The surface this binder covers is mostly β-sheet, with exposed leucines, valines and isoleucines making a hydrophobic patch bordered by charged residues and a glycine-rich turn. It belongs to the target, a SnoaL-like domain-containing protein from Actinomycetes. Nothing here was measured: the structures and all effects on binding are computed predictions.

The target sequence, which may be one domain of the protein: MSAGEQTPEELETLLEDAVLLGDAMAVARLFEPGGLLVDDGAARQLRGRAEIQQAAVWRRGYLGEPRRVLQAGDIALLLGPGVVNVVHRDADGTWRYAICVVAEANSD

The starting design, a helical minibinder of 71 residues: SEAKELYRQLMTILRKYRFNEEVLSQILRVIKAIYEEERDDSEDGKVLAEVIEEFEKALKEVEEEEEEKRN

Folding the sequences together gives this model.
Amino acid sequence: MSAGEQTPEELETLLEDAVLLGDAMAVARLFEPGGLLVDDGAARQLRGRAEIQQAAVWRRGYLGEPRRVLQAGDIALLLGPGVVNVVHRDADGTWRYAICVVAEANSD
Amino acid sequence: SEAKELYRQLMTILRKYRFNEEVLSQILRVIKAIYEEERDDSEDGKVLAEVIEEFEKALKEVEEEEEEKRN
Repeated sequence: MSAGEQTPEELETLLEDAVLLGDAMAVARLFEPGGLLVDDGAARQLRGRAEIQQAAVWRRGYLGEPRRVLQAGDIALLLGPGVVNVVHRDADGTWRYAICVVAEANSD
Repeated sequence: SEAKELYRQLMTILRKYRFNEEVLSQILRVIKAIYEEERDDSEDGKVLAEVIEEFEKALKEVEEEEEEKRN
């Protein structure tokens, strides 16, 4: 029973927690099995939980920033400065990333 | 206003990233679904209609570039 993905906002909180703990498997599970992570202006795309678990790099400026939620039923966009995420709610009410697009926040 | 900021955010993303056909198509489908629920007289709906037009233009450009490379 997954209690932490009942809203798009909870999904984003779980991502932040997993990244801060360094739990790459927990990060990957927040994506749909065929989910896509688009990094550095679409120059790199990681598809599927295995690639995301292995190679995803998360910047602190991406995490913890408020997102505007635009929802239509069981799909939504999460918007922030230079950030767009496509998220879906599956049949059990769990929200997951279908596409996560990260901004180039800092070159540091 | 929030509607103007929504427009700016989506257009910044479209202009900043060189999305391929698949990513553009997926984002566009979601924007359209949200638009269909926002209906005609909302400011967000008007903004989304304009954004949809811009994303469709970008998608056509990417499709044309792919065809020219094949020819």

Each mutant is built on, and compared with, the current lead, meaning the best design so far. Its swaps are carried forward only if it becomes the new lead.

What does E37H do, given that Glu37, in the binder's second helix, rests against target Ala72? It brings a large predicted loss. The mutant cannot be placed on the target with confidence, so there are no reliable histidine contacts from which to read a cause.

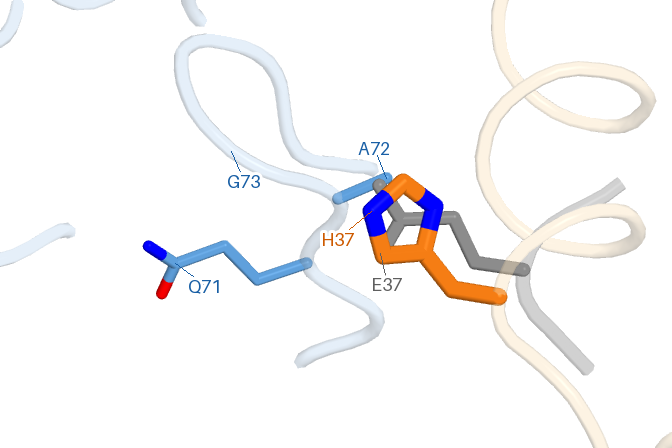
E37H beside target Gln71, Ala72 and Gly73, with the old side chain in gray, the new one in orange and target residues in blue. The close-ups each come from a single predicted structure, whose polar contacts are dashed; the discussion ignores those that don't recur across predictions.

Binder Gln9, in the first helix, grazes target Leu79, Gly80 and Pro81, while binder Glu22, in the second, forms a salt bridge with target Arg47. How does Q9E+E22N fare? It is predicted to bind worse. Glu9 gains a salt bridge to target Arg68, but Asn22 only brushes target Leu36 and Arg47. The new ion pair may not repay the lost one, although this mutant cannot separate the swaps.

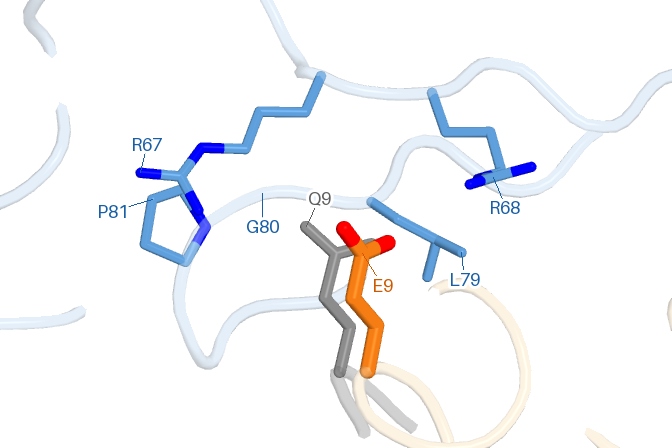
Q9E with target Arg67, Arg68, Leu79, Gly80 and Pro81.

What follows from L10A+D44N? In the binder, first-helix Leu10 lies against target Leu79, and third-helix Asp44 pairs with the charge of target Arg68. The combination is predicted to be strongly deleterious. Ala10 makes no lasting contact, Asn44 hardly reaches that arginine, and binder Tyr17 loses its hydrogen bond to the backbone of target Gly82. Hydrophobic packing and a salt bridge disappear together, and either could account for much of the loss.

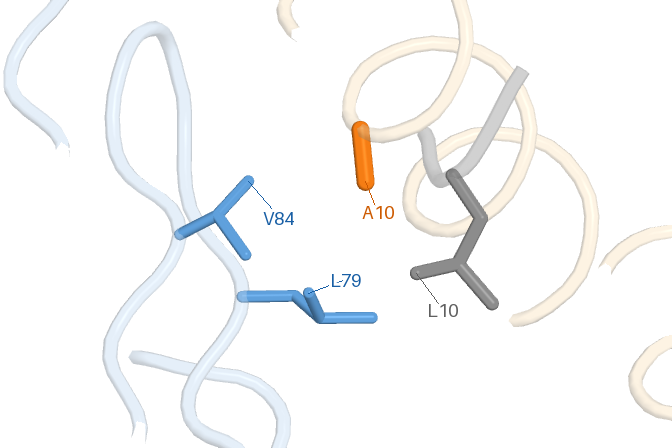
L10A with target Leu79 and Val84.

Ala3, near the start of the binder's first helix, has no lasting contact with the target. Does A3V matter? The swap is predicted to diminish binding. Valine does not engage the target either, so the contacts offer no explanation, though its β-branched side chain may suit the helix less well than alanine.

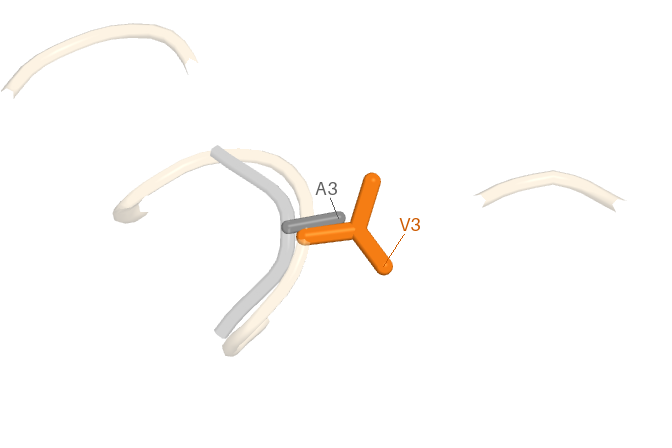
A3V, with no target residue close enough to draw.

And S42P, at a binder loop serine that also stays clear of the target? The result is a predicted loss. Pro42 remains off the interface. Proline restricts the backbone and might alter the turn into the third helix, but the contacts do not show this.

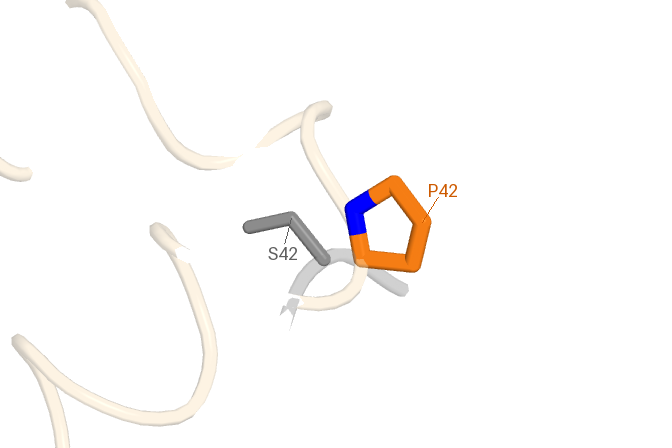
S42P, with no target residue within drawing range.

Binder Ile13, in the first helix, nestles against target Gly82, Val83 and Val84. What happens with I13W? The mutant is predicted to bind far worse. Of those target residues, Trp13 keeps only Val84, and binder Tyr17 loses its hydrogen bond to target Gly82. Binder Gln26 and Arg29 gain packing against target Val86 and Ile75, respectively. The indole is probably too bulky to sit beside the target's turn and shifts the binder.

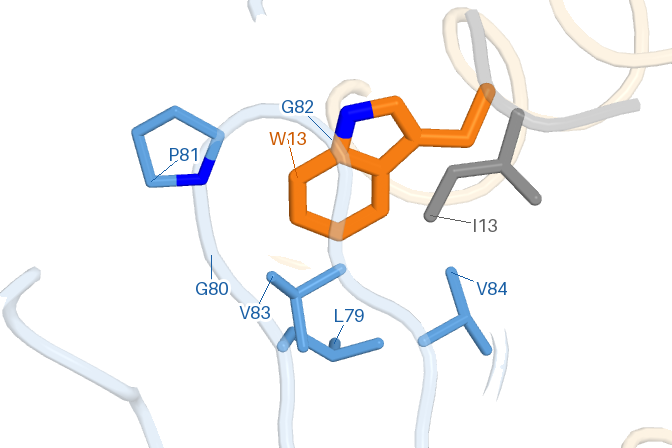
I13W against the target stretch from Leu79 to Val84.

How does E2W+R18Q compare, when Glu2 in the binder's first helix has a backbone hydrogen bond to target Arg68, and the binder's loop residue Arg18 has no steady partner? The pair is predicted to be deleterious. Trp2 leans on target Arg68 without that bond, and Gln18 skims target Gln45. Binder Gln26 gains a hydrogen bond to target His88, and binder Arg29 meets target Ile75. Added contacts need not improve a design, and neither swap can be blamed separately.

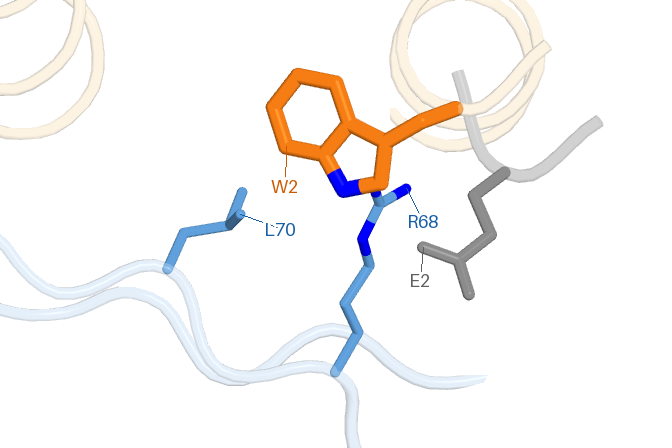
E2W with target Arg68 and Leu70.

Tyr17, in the loop after the binder's first helix, touches target Asp40 and Val101 and hydrogen-bonds to the backbone of target Gly82. What is the effect of Y17I? It is predicted to diminish binding. Ile17 retains only target Val101, while binder Gln9 settles against target Leu79. Isoleucine likely lacks the reach to cover the surface that the ring spans.

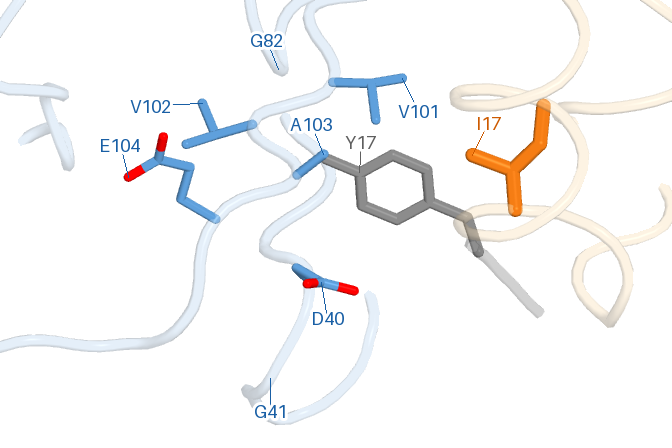
Y17I among target residues including Asp40, Gly82 and Val101.

In the same binder loop, Phe19 rests on target Val101. What does F19I yield? A large predicted loss, with no dependable placement of the mutant on the target. Both side chains are hydrophobic, so the size or flat shape of the ring may matter, but there are no contacts to confirm it.

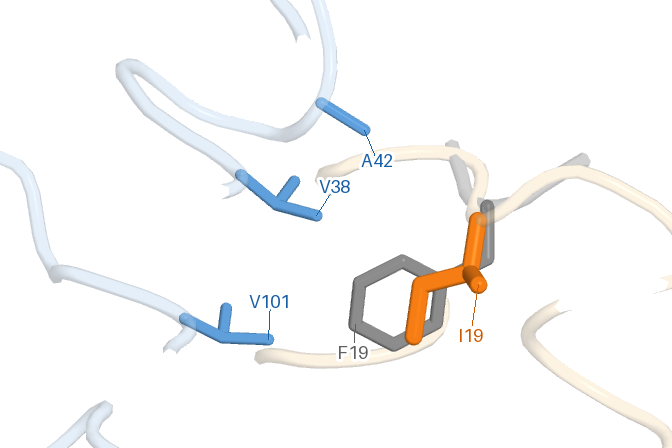
F19I laid onto the earlier design's pose, with target Val38, Ala42 and Val101.

What if E37K reverses the charge of the binder glutamate lying against target Ala72? This is predicted to diminish binding sharply. Lys37 still touches the alanine, so the contacts do not explain the drop. Together with the histidine result, it suggests that glutamate's negative charge is useful, whether toward the target or within the binder.

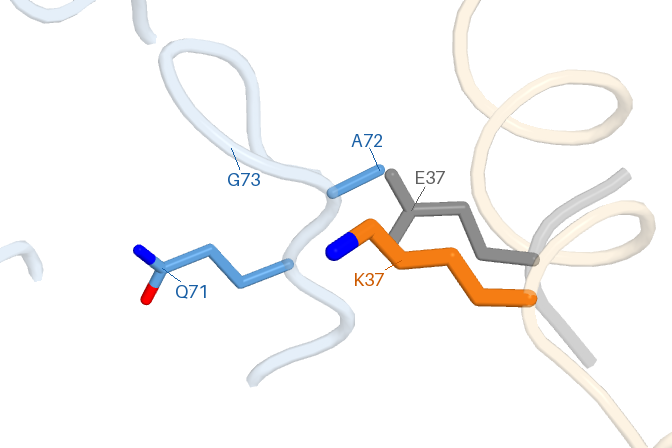
E37K with target Gln71, Ala72 and Gly73.

Thr12 sits in the binder's first helix without a persistent target contact. How does T12V turn out? It is predicted to bind worse. Val12 finds no target partner either, leaving the cause unclear. Trading a hydroxyl for a methyl may simply add hydrophobic surface where the target cannot bury it.

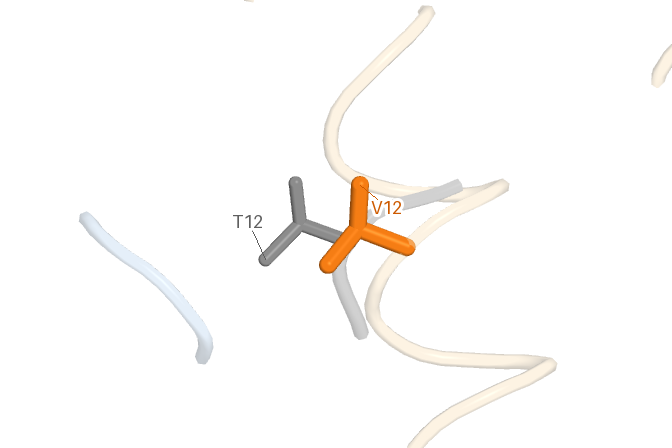
T12V, with no target residue near enough to show.

What comes of E2Y, at the binder glutamate whose backbone hydrogen-bonds to target Arg68? The swap is predicted to be deleterious. Tyr2 keeps the bond and adds packing against the arginine, so no missing contact accounts for it. Both aromatic replacements here remove a negative charge near a positive target residue, which may be their shared cost.

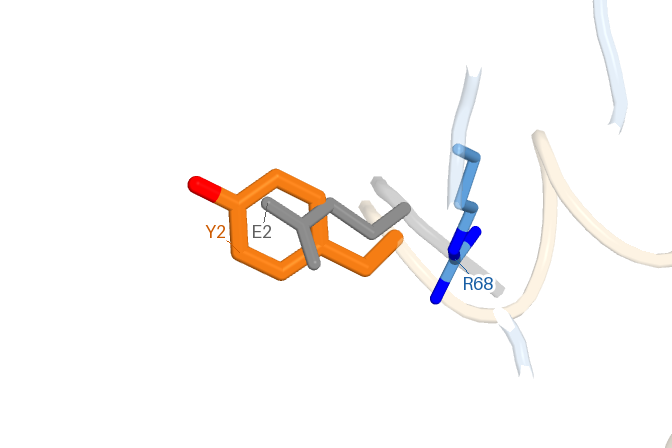
E2Y next to target Arg68.

What does E22N do alone, at the binder's salt bridge to target Arg47? It gives a predicted loss. Shorter and uncharged, Asn22 makes only glancing contact with the arginine, so the broken ion pair is the likely cause. This swap could therefore explain the result of Q9E+E22N without any harm from Q9E.

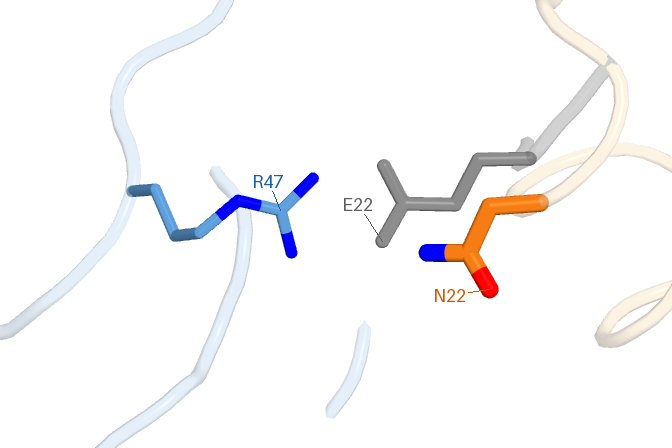
E22N next to target Arg47.

E37L puts a hydrophobic side chain where binder Glu37 meets target Ala72. How does it do? It is predicted to bind worse, though the drop is smaller than with histidine or lysine. Leu37 preserves the contact. One reading of all three is that losing the carboxylate is costly, and that a nonpolar replacement is tolerated better than one able to carry positive charge.

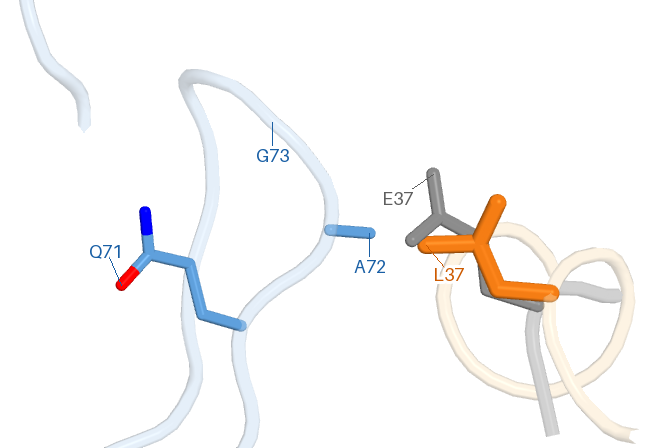
E37L with target Gln71, Ala72 and Gly73.

What about I13Y+E22M, which changes both the binder isoleucine lying on target Gly82, Val83 and Val84 and the glutamate paired with target Arg47? The predicted loss is large. No trustworthy pose emerges, so neither new side chain can be assigned contacts. A ring at binder position 13 may crowd the turn, as tryptophan seems to, but the salt bridge is removed as well.

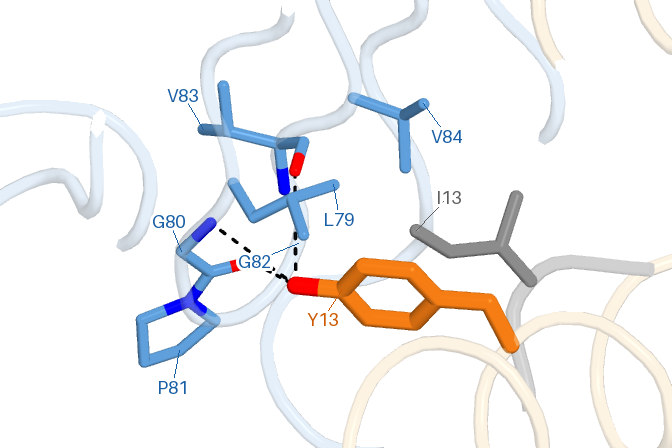
I13Y against target residues Leu79 through Val84.

Binder Arg18 lies in the loop between Tyr17 and Phe19, with no steady hold on the target. What does R18T change? It is predicted to boost binding, and the mutant becomes the current lead. Thr18 has no lasting target contact itself, but its neighbours rearrange. Binder Lys16 now hydrogen-bonds to the backbone of target Gly82 in place of binder Tyr17, which gains packing against target Val38. The benefit seems indirect, perhaps through a loop shape that seats these residues better.

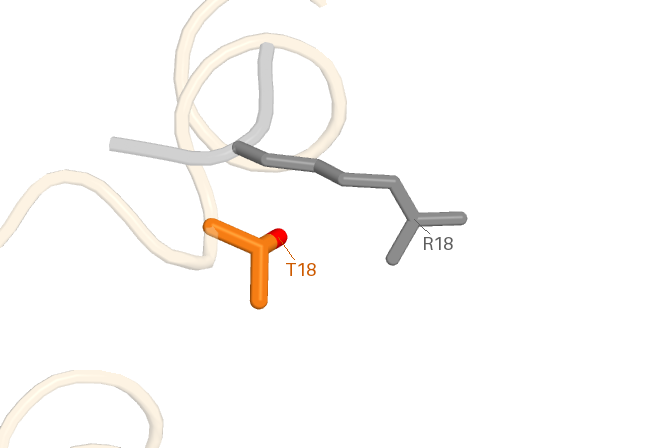
R18T with the old binder laid onto the new pose and no target residue close enough to draw.

In the binder's second helix, Glu22 pairs with target Arg47 and Ile27 contacts target Leu77 and Val84. With Thr18 in place, how does E22A+I27Y fare? It is a predicted gain, and both swaps join the current lead. Ala22 has no steady target contact, while Tyr27 lies across target Val84, Val86 and Ile99 and hydrogen-bonds to the backbone of that Val84.

The first helix adjusts too. Binder Leu6 and Gln9 gain packing against target Leu79, and Gln9 bonds to the backbone of target Gly80. Binder Leu6 leaves target Arg68, and binder Lys16 gives up its bond to target Gly82. Tyrosine can cover hydrophobic side chains while its hydroxyl satisfies a backbone group, which plausibly outweighs the lost salt bridge, although neither swap is tested alone.

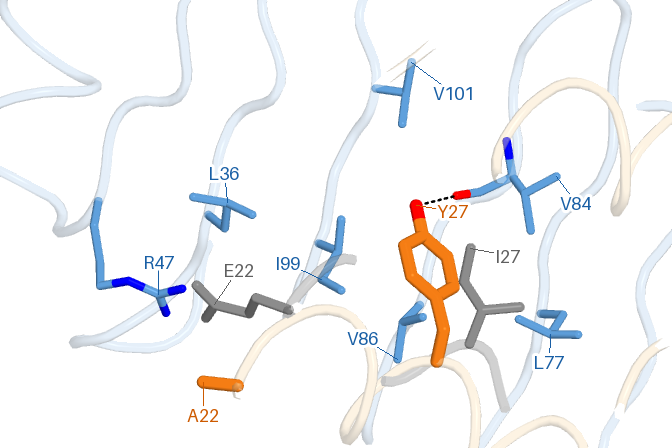
I27Y and E22A with target Leu36, Arg47, Leu77, Val84, Val86, Ile99 and Val101.

What does Y27V do, replacing the binder tyrosine that covers target Val84, Val86 and Ile99 and bonds to the strand's backbone? It is predicted to be strongly deleterious. Val27 scarcely reaches target Val86 and Ile99, and the hydrogen bond is gone. This single swap shows that the current lead depends on position 27, probably through both reach and hydrogen bonding. Valine is smaller than the original isoleucine, however, so it is not a simple reversal.

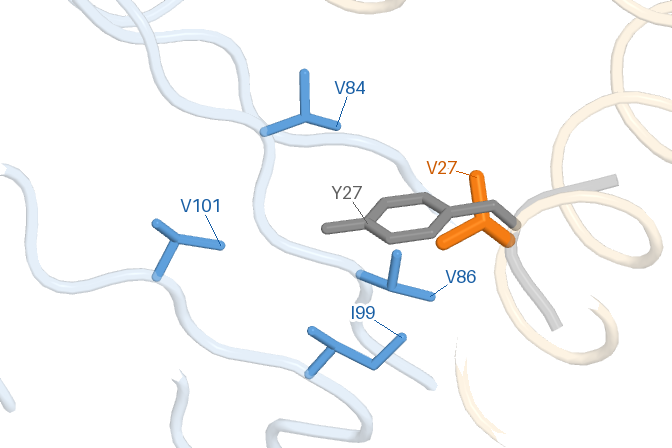
Y27V with target Val84, Val86, Ile99 and Val101.

And A22N+Y27V, which changes binder Ala22, free of steady target contacts, along with that same tyrosine on target Val84, Val86 and Ile99? The mutant is predicted to bind far worse. Asn22 finds no partner, and Val27 only brushes target Ile99. Binder Ile34 picks up target Ala72, while binder Leu6 loses target Leu70. Since Y27V alone causes a large loss, the missing tyrosine is the likeliest cause.

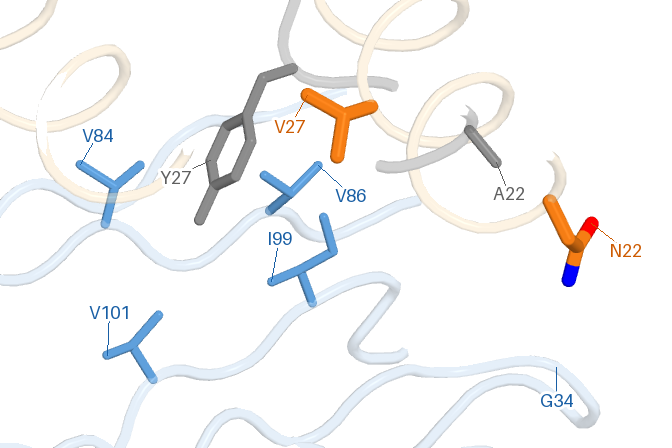
Y27V and A22N with target Gly34, Val84, Val86, Ile99 and Val101.

The best design overall carries R18T+E22A+I27Y. It is predicted to bind better than the starting design, and its interface is modelled with confidence.

Its sequence: SEAKELYRQLMTILRKYTFNEAVLSQYLRVIKAIYEEERDDSEDGKVLAEVIEEFEKALKEVEEEEEEKRN

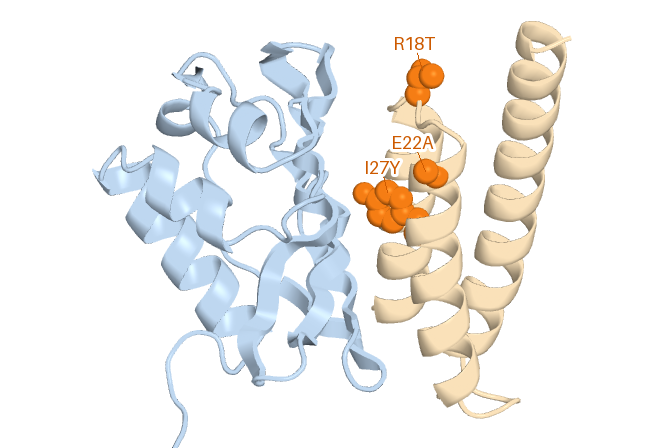
The whole final complex, with the target in pale blue, the binder in pale orange and the side chains from R18T, E22A and I27Y as orange spheres.

The predictions favor a binder that covers the target's hydrophobic sheet with closely fitted side chains. From the first helix, Leu6, Leu10 and Ile13 cover target Leu70, Leu79, Val83 and Val84. From the second, Val30, Ala33 and Ile34 lie over the patch around target Ile75 and Leu77, though these binder positions are never varied. Binder position 27 does best with tyrosine, which combines broad packing with a hydrogen bond to the backbone of target Val84. In the binder's loop, the preference is for aromatic rings at 17 and 19 with threonine between them. In the final model, Tyr17 meets target Val38, Asp40 and Val101, while Phe19 and the backbone of Thr18 engage target Gln45.

Around the rim, the predictions favor keeping binder Glu2 and Asp44, both salt-bridged to target Arg68 in the final model, and binder Glu37 beside target Ala72. Binder Lys16 adds an ion pair with target Asp40. The salt bridge from binder position 22 can be given up, at least when alanine arrives together with Tyr27. The predictions disfavor large rings at binder position 13, a small side chain at 27, isoleucine in place of the loop's aromatics, and valine at 3 or 12 or proline at 42, even though those last positions make no steady contact with the target.